# Reading a minibinder's interface with a bacterial polyketide cyclase

The target is a bacterial polyketide cyclase, or possibly one domain of it. Its binding site is a largely hydrophobic helical surface bordered by loops.

Target sequence: MALYSFTTIWRVTAPVQSVWDAIARPEEWPVWWRGVEAVEVLHPGDSAGLGARRRFTFRSRLPYRLIFEMETTHLAPPHVLIGRAEGELRGVGCWQLAESAAMQGPVTLVRYDWNVETTRRWMNLLAPLARPIFAWNHDIIMAWGGQGLARLLGAQLLLFDEEGSTLEPI

Starting binder, 83 residues: SNEAKEKLIELISELGDLAIEHGDDEEAEAEMLRLAAEMFEILKDITEEKTLKEIIEEVRNRDNNPHKQFFAQALLLIWRAQQ

Predicted starting complex, target first:
């Protein structure tokens, strides 16, 4: 079993509510987030969106597509969104948003924690080959996301930072 | 060097085909491990990043296959990390 743990930080010159509205509507991600090819709603969840299930198709620089479902398990707008992943990846994604005041307007700090394991046997068997690819793909997808978010909101991306799994001893 | 390049291309192709056709078969898993080990040994003989970029291009030209592209790119990333 191969485990991956990534943390992404974005700092975006936009109000937290604007950032939240973009992140909390995954059906619209393919419009602004390069590398998100499709988001299919499988179940809408309750009136607040809890229990919503969606299938995501991601594609970075390689022709292979990564397909998995996310179920929304926790919402605290406009600050926290947590989802559980199943499919080709299994685990948890956690969005945390916090606004700070700056001299030139609000700045939102976005933290995304992605803690998952691969479910295909060959990927787990060949983890030394798979780990660098997943780290590289995650970095690309999240870089495109930060850039796309800033463009969508007419804002600046002040910081993109990515920490994640490398080949770590278990 | 040219022999190492051609051998890596062959190993990438074989590994990709096994991953597509036989990802859950125990005998195929043993063969995948053997191929991967041989790929890592030959990778030690690669002295230039250009060679790995040529491997990626040649693998794509012979068979534009997502699994083979996955493995070819992985070797480049691993090679870079070892420099």
């Amino acid at each position: 079993m191969a485990l991956y743990s990534f943390t992404t930080i974005w700092r975006v010159t936009a109000p937290v509510q604007s950032v939240w509205d973009a992140i909390a509507r995954p059906e619209e991600w393919p419009v602004w987030w390069r590398g998100v090819e499709a988001v299919e709603v499988l179940h809408p969840g309750d009136s607040a969106g809890l229990g919503a299930r969606r299938r995501f198709t991601f594609r970075s620089r390689l022709p292979y597509r990564l397909i998995f479902e996310m179920e929304t398990t926790h919402l605290a707008p406009p600050h926290v969104l947590i989802g559980r992943a199943e499919g080709e990846l299994r685990g948890v994604g956690c969005w945390q948003l916090a606004e700070s005041a700056a001299m030139q307007g609000p700045v939102t700090l976005v933290r995304y924690d992605w803690n998952v394991e691969t479910t295909r046997r060959w990927m787990n068997l060949l983890a030394p080959l798979a780990r660098p690819i997943f780290a590289w793909n995650h970095d690309i997808i999240m870089a495109w996301g930060g850039q796309g978010l800033a463009r969508l909101l007419g804002a600046q991306l002040l910081l993109f930072d990515e920490e994640g799994s490398t080949l770590e001893p278990i | 060097s040219n022999e190492a390049k051609e051998k890596l291309i062959e190993l990438i192709s074989e590994l990709g085909d096994l991953a597509i056709e036989h990802g859950d078969d125990e005998e195929a898993e043993a063969e995948m491990l053997r191929l991967a080990a041989e790929m890592f040994e030959i990778l030690k003989d690669i002295t230039e990043e250009k060679t790995l970029k040529e491997i990626i291009e040649e693998v794509r030209n012979r068979d534009n296959n997502p699994h083979k592209q996955f493995f070819a790119q992985a070797l480049l990333l691993i090679w870079r990390a070892q420099q």

Target residues from R121 to W136 form the helical surface, and L62, P63 and Y64 lie in a neighbouring loop. Nothing here is measured: every structure and effect on binding is a computed prediction.

Each variant is made from, and compared with, the best design so far, called the parent sequence. Mutations are always in the binder, and the residues they touch are the target's.

## L15→S and F40→Q

L15 rests on target L126, and F40 on P128 and L129. How would binding shift with L15→S and F40→Q?

It would likely weaken sharply. No reliable bound arrangement emerges, plausibly because polar side chains cover this hydrophobic patch poorly.

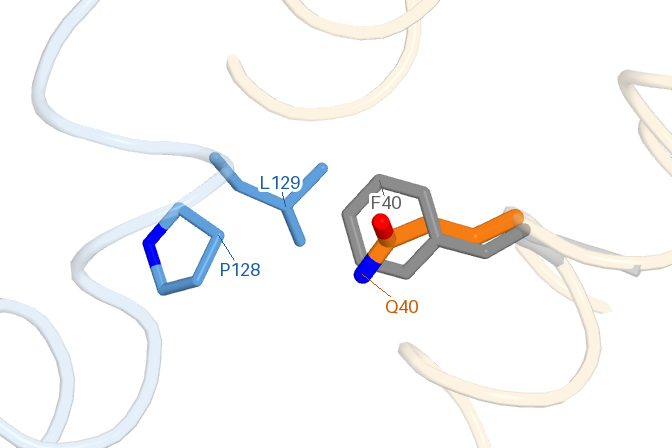
F40→Q, overlaid on the parent's pose near target P128 and L129, with the old side chain gray, the new one orange and target residues blue. The close-ups each come from a single predicted structure, whose polar contacts are dashed; a bond that most other predictions lack is treated as absent in the text.

## L15→Y and E29→K

L15 touches target L126, while E29 touches L125 and forms a salt bridge with R121. Do L15→Y and E29→K leave binding intact?

No, predicted binding suffers badly, and the binder's placement becomes uncertain. Lysine may repel R121, and tyrosine may crowd L126.

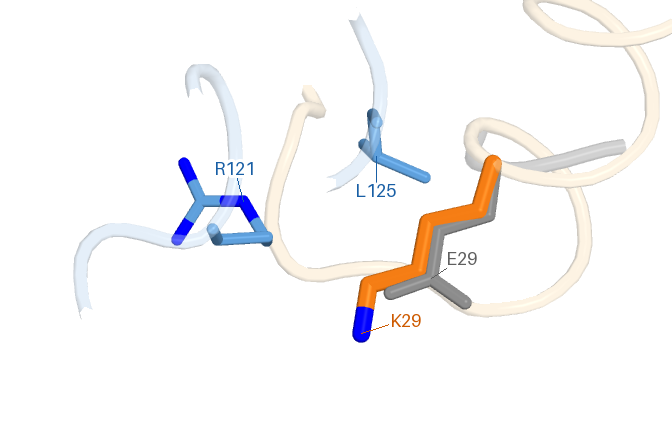
E29→K beside target R121 and L125.

## A36→Q and I46→V

A36 in helix 2 only grazes target L126 and L129, and loop residue I46 has no stable contact. How would you characterise the outcome of A36→Q and I46→V?

Predicted binding improves, and both mutations enter the parent sequence. Q36 lies against L126, P128 and L129 and hydrogen-bonds to the L129 backbone. Its longer reach probably helps, though V46's share cannot be separated.

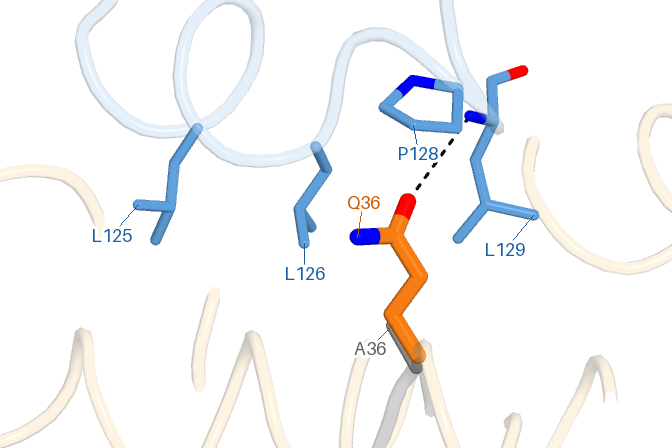
A36→Q among target L125, L126, P128 and L129.

## Q36→L and Q69→R

Q36 has that packing and hydrogen bond, while Q69 in helix 4 meets target P63. What would Q36→L and Q69→R do to binding?

They would probably weaken it greatly, leaving no dependable pose. Leucine's side chain cannot hydrogen-bond, and arginine's charge may be unwelcome beside P63.

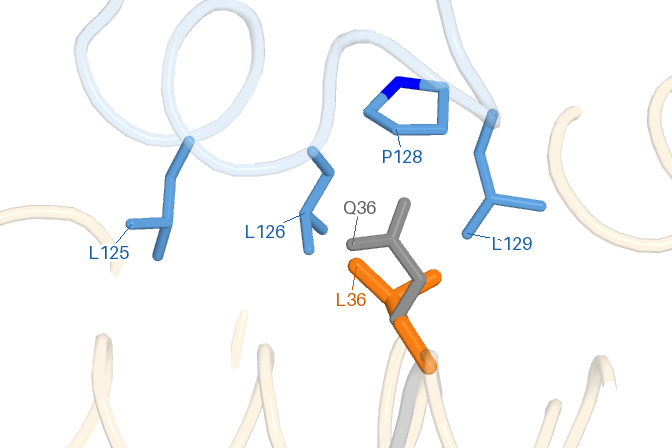
Q36→L, overlaid on the parent's pose near target L126, P128 and L129.

## Q69→F and F70→Y

Q69 touches target P63, and F70 nestles against W122, A130 and I133. Is binding preserved with Q69→F and F70→Y?

No, it is predicted to fall steeply. Both new rings reach L62, and Y70 gains Y64 but loses A130. Binder G23 and D24 lose hydrogen bonds to the target's backbone, suggesting that the added bulk shifts the binder.

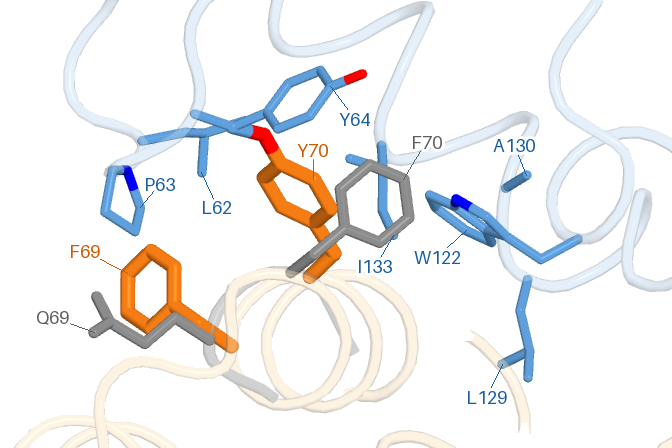
Q69→F and F70→Y near target L62, P63, Y64, W122 and I133.

## G23→D and A81→N

Loop residue G23 shares a backbone hydrogen bond with target W122, while A81 has no lasting contact. What outcome would you expect from G23→D and A81→N?

Predicted binding is impaired. That bond disappears, although binder D24 gains a salt bridge to R121 and binder H67 a hydrogen bond to W122. Glycine may permit a loop shape that aspartate disfavors.

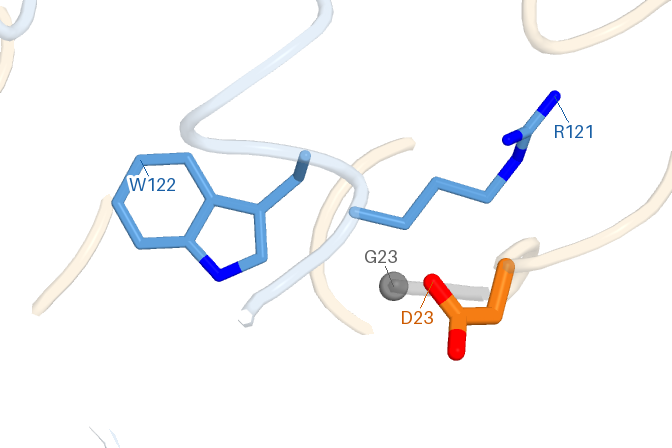
G23→D beside target R121 and W122.

## E29→D and R80→W

E29 pairs with target R121 and touches L125, while R80 brushes I170. How would binding respond to E29→D and R80→W?

It would likely weaken a great deal. D29 keeps the salt bridge, but W80 finds no steady partner, and binder G23 loses its bond to W122. The shorter acid may pull the nearby loop out of position.

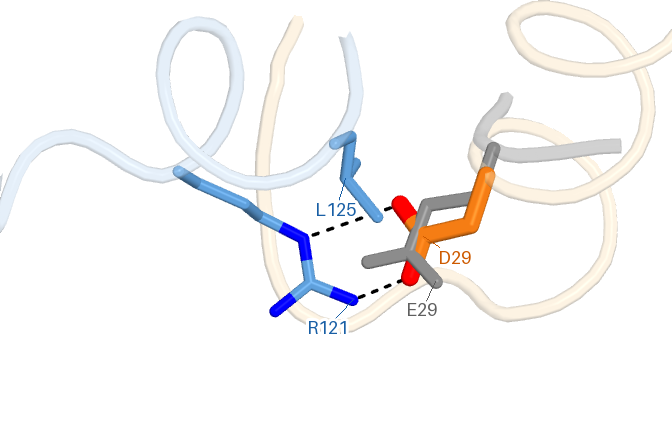
E29→D beside target R121 and L125.

## L33→I and R80→Y

L33 leans on target L125, and R80 skims I170. Do L33→I and R80→Y leave binding intact?

No, modelled binding is much poorer. I33 still meets L125, Y80 makes no stable contact, and binder G23 and D24 lose their bonds to the target's backbone. These contacts do not reveal which mutation disturbs the loop.

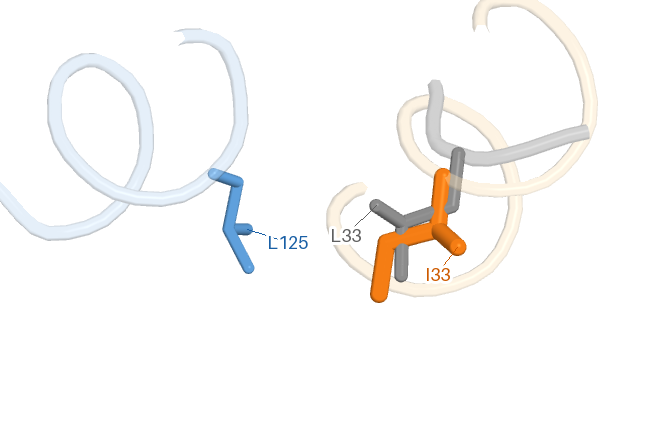
L33→I beside target L125.

## D24→I and L33→V

D24 touches target R121 and hydrogen-bonds to its backbone, while L33 meets L125. How would you describe the outcome of D24→I and L33→V?

Predicted binding is severely impaired, with no trustworthy pose. Isoleucine removes a polar side chain from the loop, and valine may be too short to cover L125.

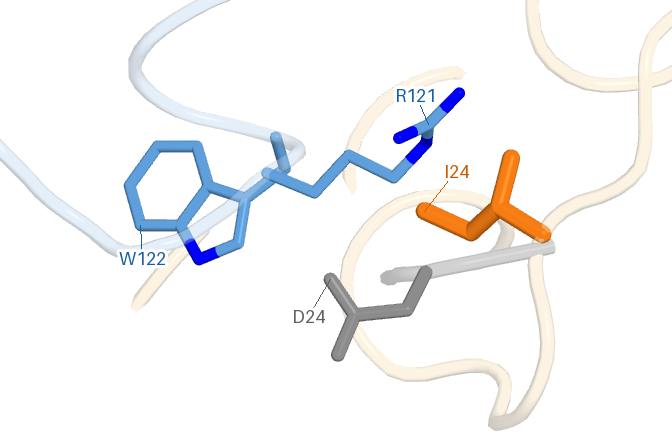
D24→I beside target R121 and W122.

## A19→V and I42→T

A19 in helix 1 sits against target W122, while I42 has no regular partner. How would binding shift with A19→V and I42→T?

It would probably strengthen, and both mutations are carried forward. V19 still meets W122, binder H67 and F70 gain contact with Y64, and binder D24's backbone bonds to R121. Valine may fill the space beside the tryptophan better, though T42 could contribute.

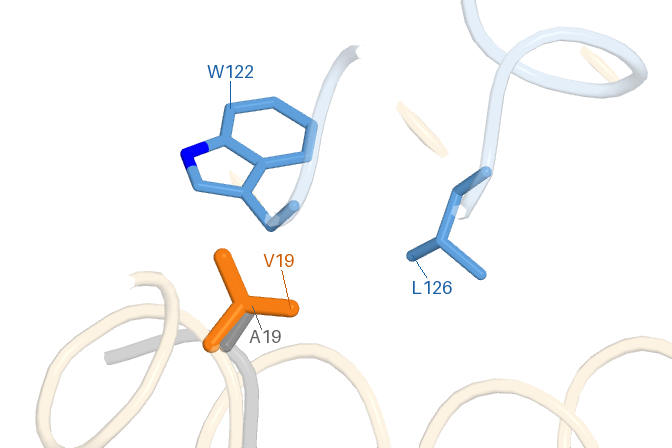
A19→V beside target W122 and L126.

## A74→R and I78→M

In helix 4, A74 faces target L129 and I133, and I78 faces L129 and P132. Does binding hold up under A74→R and I78→M?

No, it is predicted to drop sharply, and the binder cannot be placed with confidence. A long, charged arginine probably fits poorly in alanine's small hydrophobic space, while methionine's role is unclear.

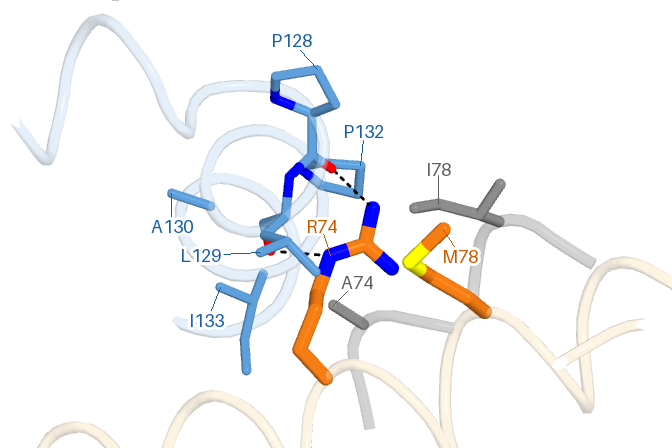
A74→R and I78→M near target L129, P132 and I133.

## D25→W and F70→Y

D25 grazes target R121, while F70 contacts Y64, W122, A130 and I133. What outcome follows from D25→W and F70→Y?

Computed binding is far weaker. W25 remains peripheral, while Y70 trades Y64 and A130 for L62. Tyrosine's hydroxyl may be hard to accommodate in these nonpolar surroundings.

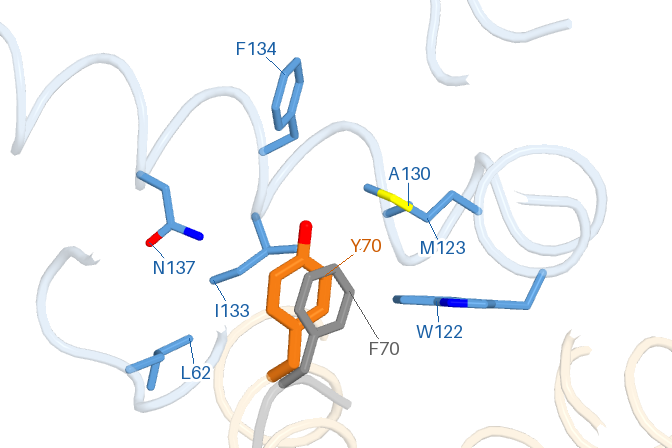
F70→Y among target L62, W122, A130 and I133.

## F70→Y and Q73→F

F70 spans target Y64, W122, A130 and I133, and Q73 meets L62, I133 and W136. How would binding change with F70→Y and Q73→F?

It would likely weaken markedly. Y70 retains only Y64, F73 loses L62, and binder P66 and H67 lose contact with the target's loop. The larger side chains may push helix 4 away.

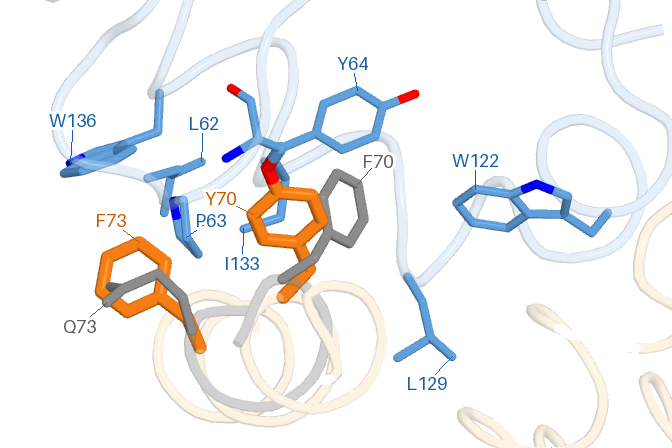
F70→Y and Q73→F near target L62, Y64, I133 and W136.

## S13→D and Q69→M

S13 in helix 1 has no stable contact, and Q69 touches target P63. Do S13→D and Q69→M leave binding intact?

Yes, and predicted binding improves, so both join the parent sequence. M69 covers L62 and P63, binder N64 also reaches P63, and D13 stays unengaged. Flexible, nonpolar methionine is the likelier contributor, though it is not tested alone.

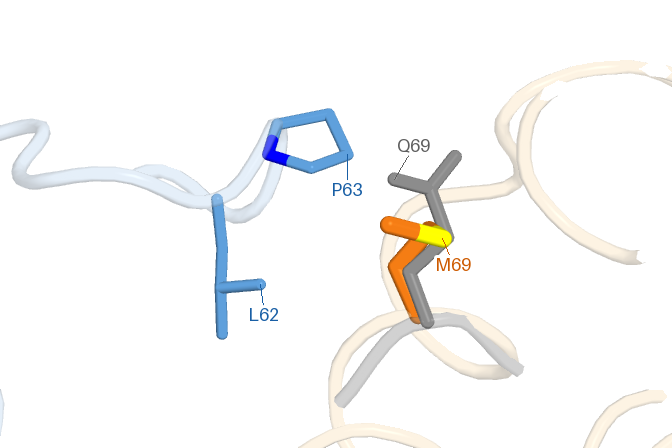
Q69→M beside target L62 and P63.

## F70→Y and Q73→R

F70 still contacts target Y64, W122, A130 and I133, and Q73 meets L62, I133 and W136. How would you characterise the outcome of F70→Y and Q73→R?

Predicted binding is greatly impaired. Y70 gains L62 but loses both aromatic partners, while R73 only brushes L62 and I133. The added hydroxyl and charge may both suit this hydrophobic surface poorly.

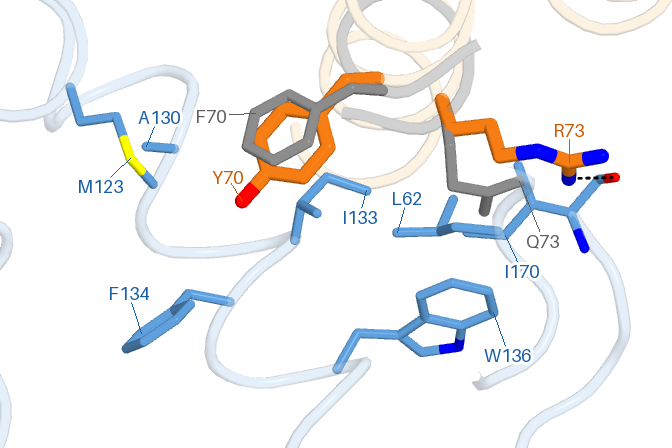
F70→Y and Q73→R near target L62, A130, I133 and W136.

## The resulting design and what the target wants

The best design carries S13→D, A19→V, A36→Q, I42→T, I46→V and Q69→M. It is predicted to bind far better than the start, with a confidently modelled interface.

Final sequence: SNEAKEKLIELIDELGDLVIEHGDDEEAEAEMLRLQAEMFETLKDVTEEKTLKEIIEEVRNRDNNPHKMFFAQALLLIWRAQQ

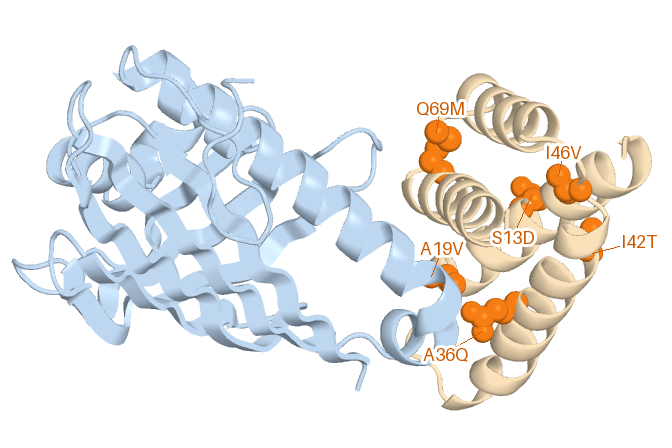
The final complex, with the target pale blue, the binder pale orange and side chains that differ from the start as orange spheres.

The predictions favor a hydrophobic binder face, formed by L15, V19, M32, L33, F40, F70, F71, A74, L77 and I78, over the target's surface from W122 to W136. They also favor long, uncharged side chains around it: Q36 against target L126, P128 and L129, M69 against L62 and P63, and Q73 against I133 and W136. At the polar edge, they favor binder G23 for its backbone bond to target W122, and acidic D24 and E29 opposite target R120 and R121.

They disfavor polar replacements in the hydrophobic face, positive charge at binder positions 29, 69, 73 or 74, and changes that disturb the binder's loop at G23 and D24. Because mutations come in pairs, each individual preference is an inference. The most consistent warning concerns tyrosine at binder position 70, where every variant carrying it is predicted to bind far worse.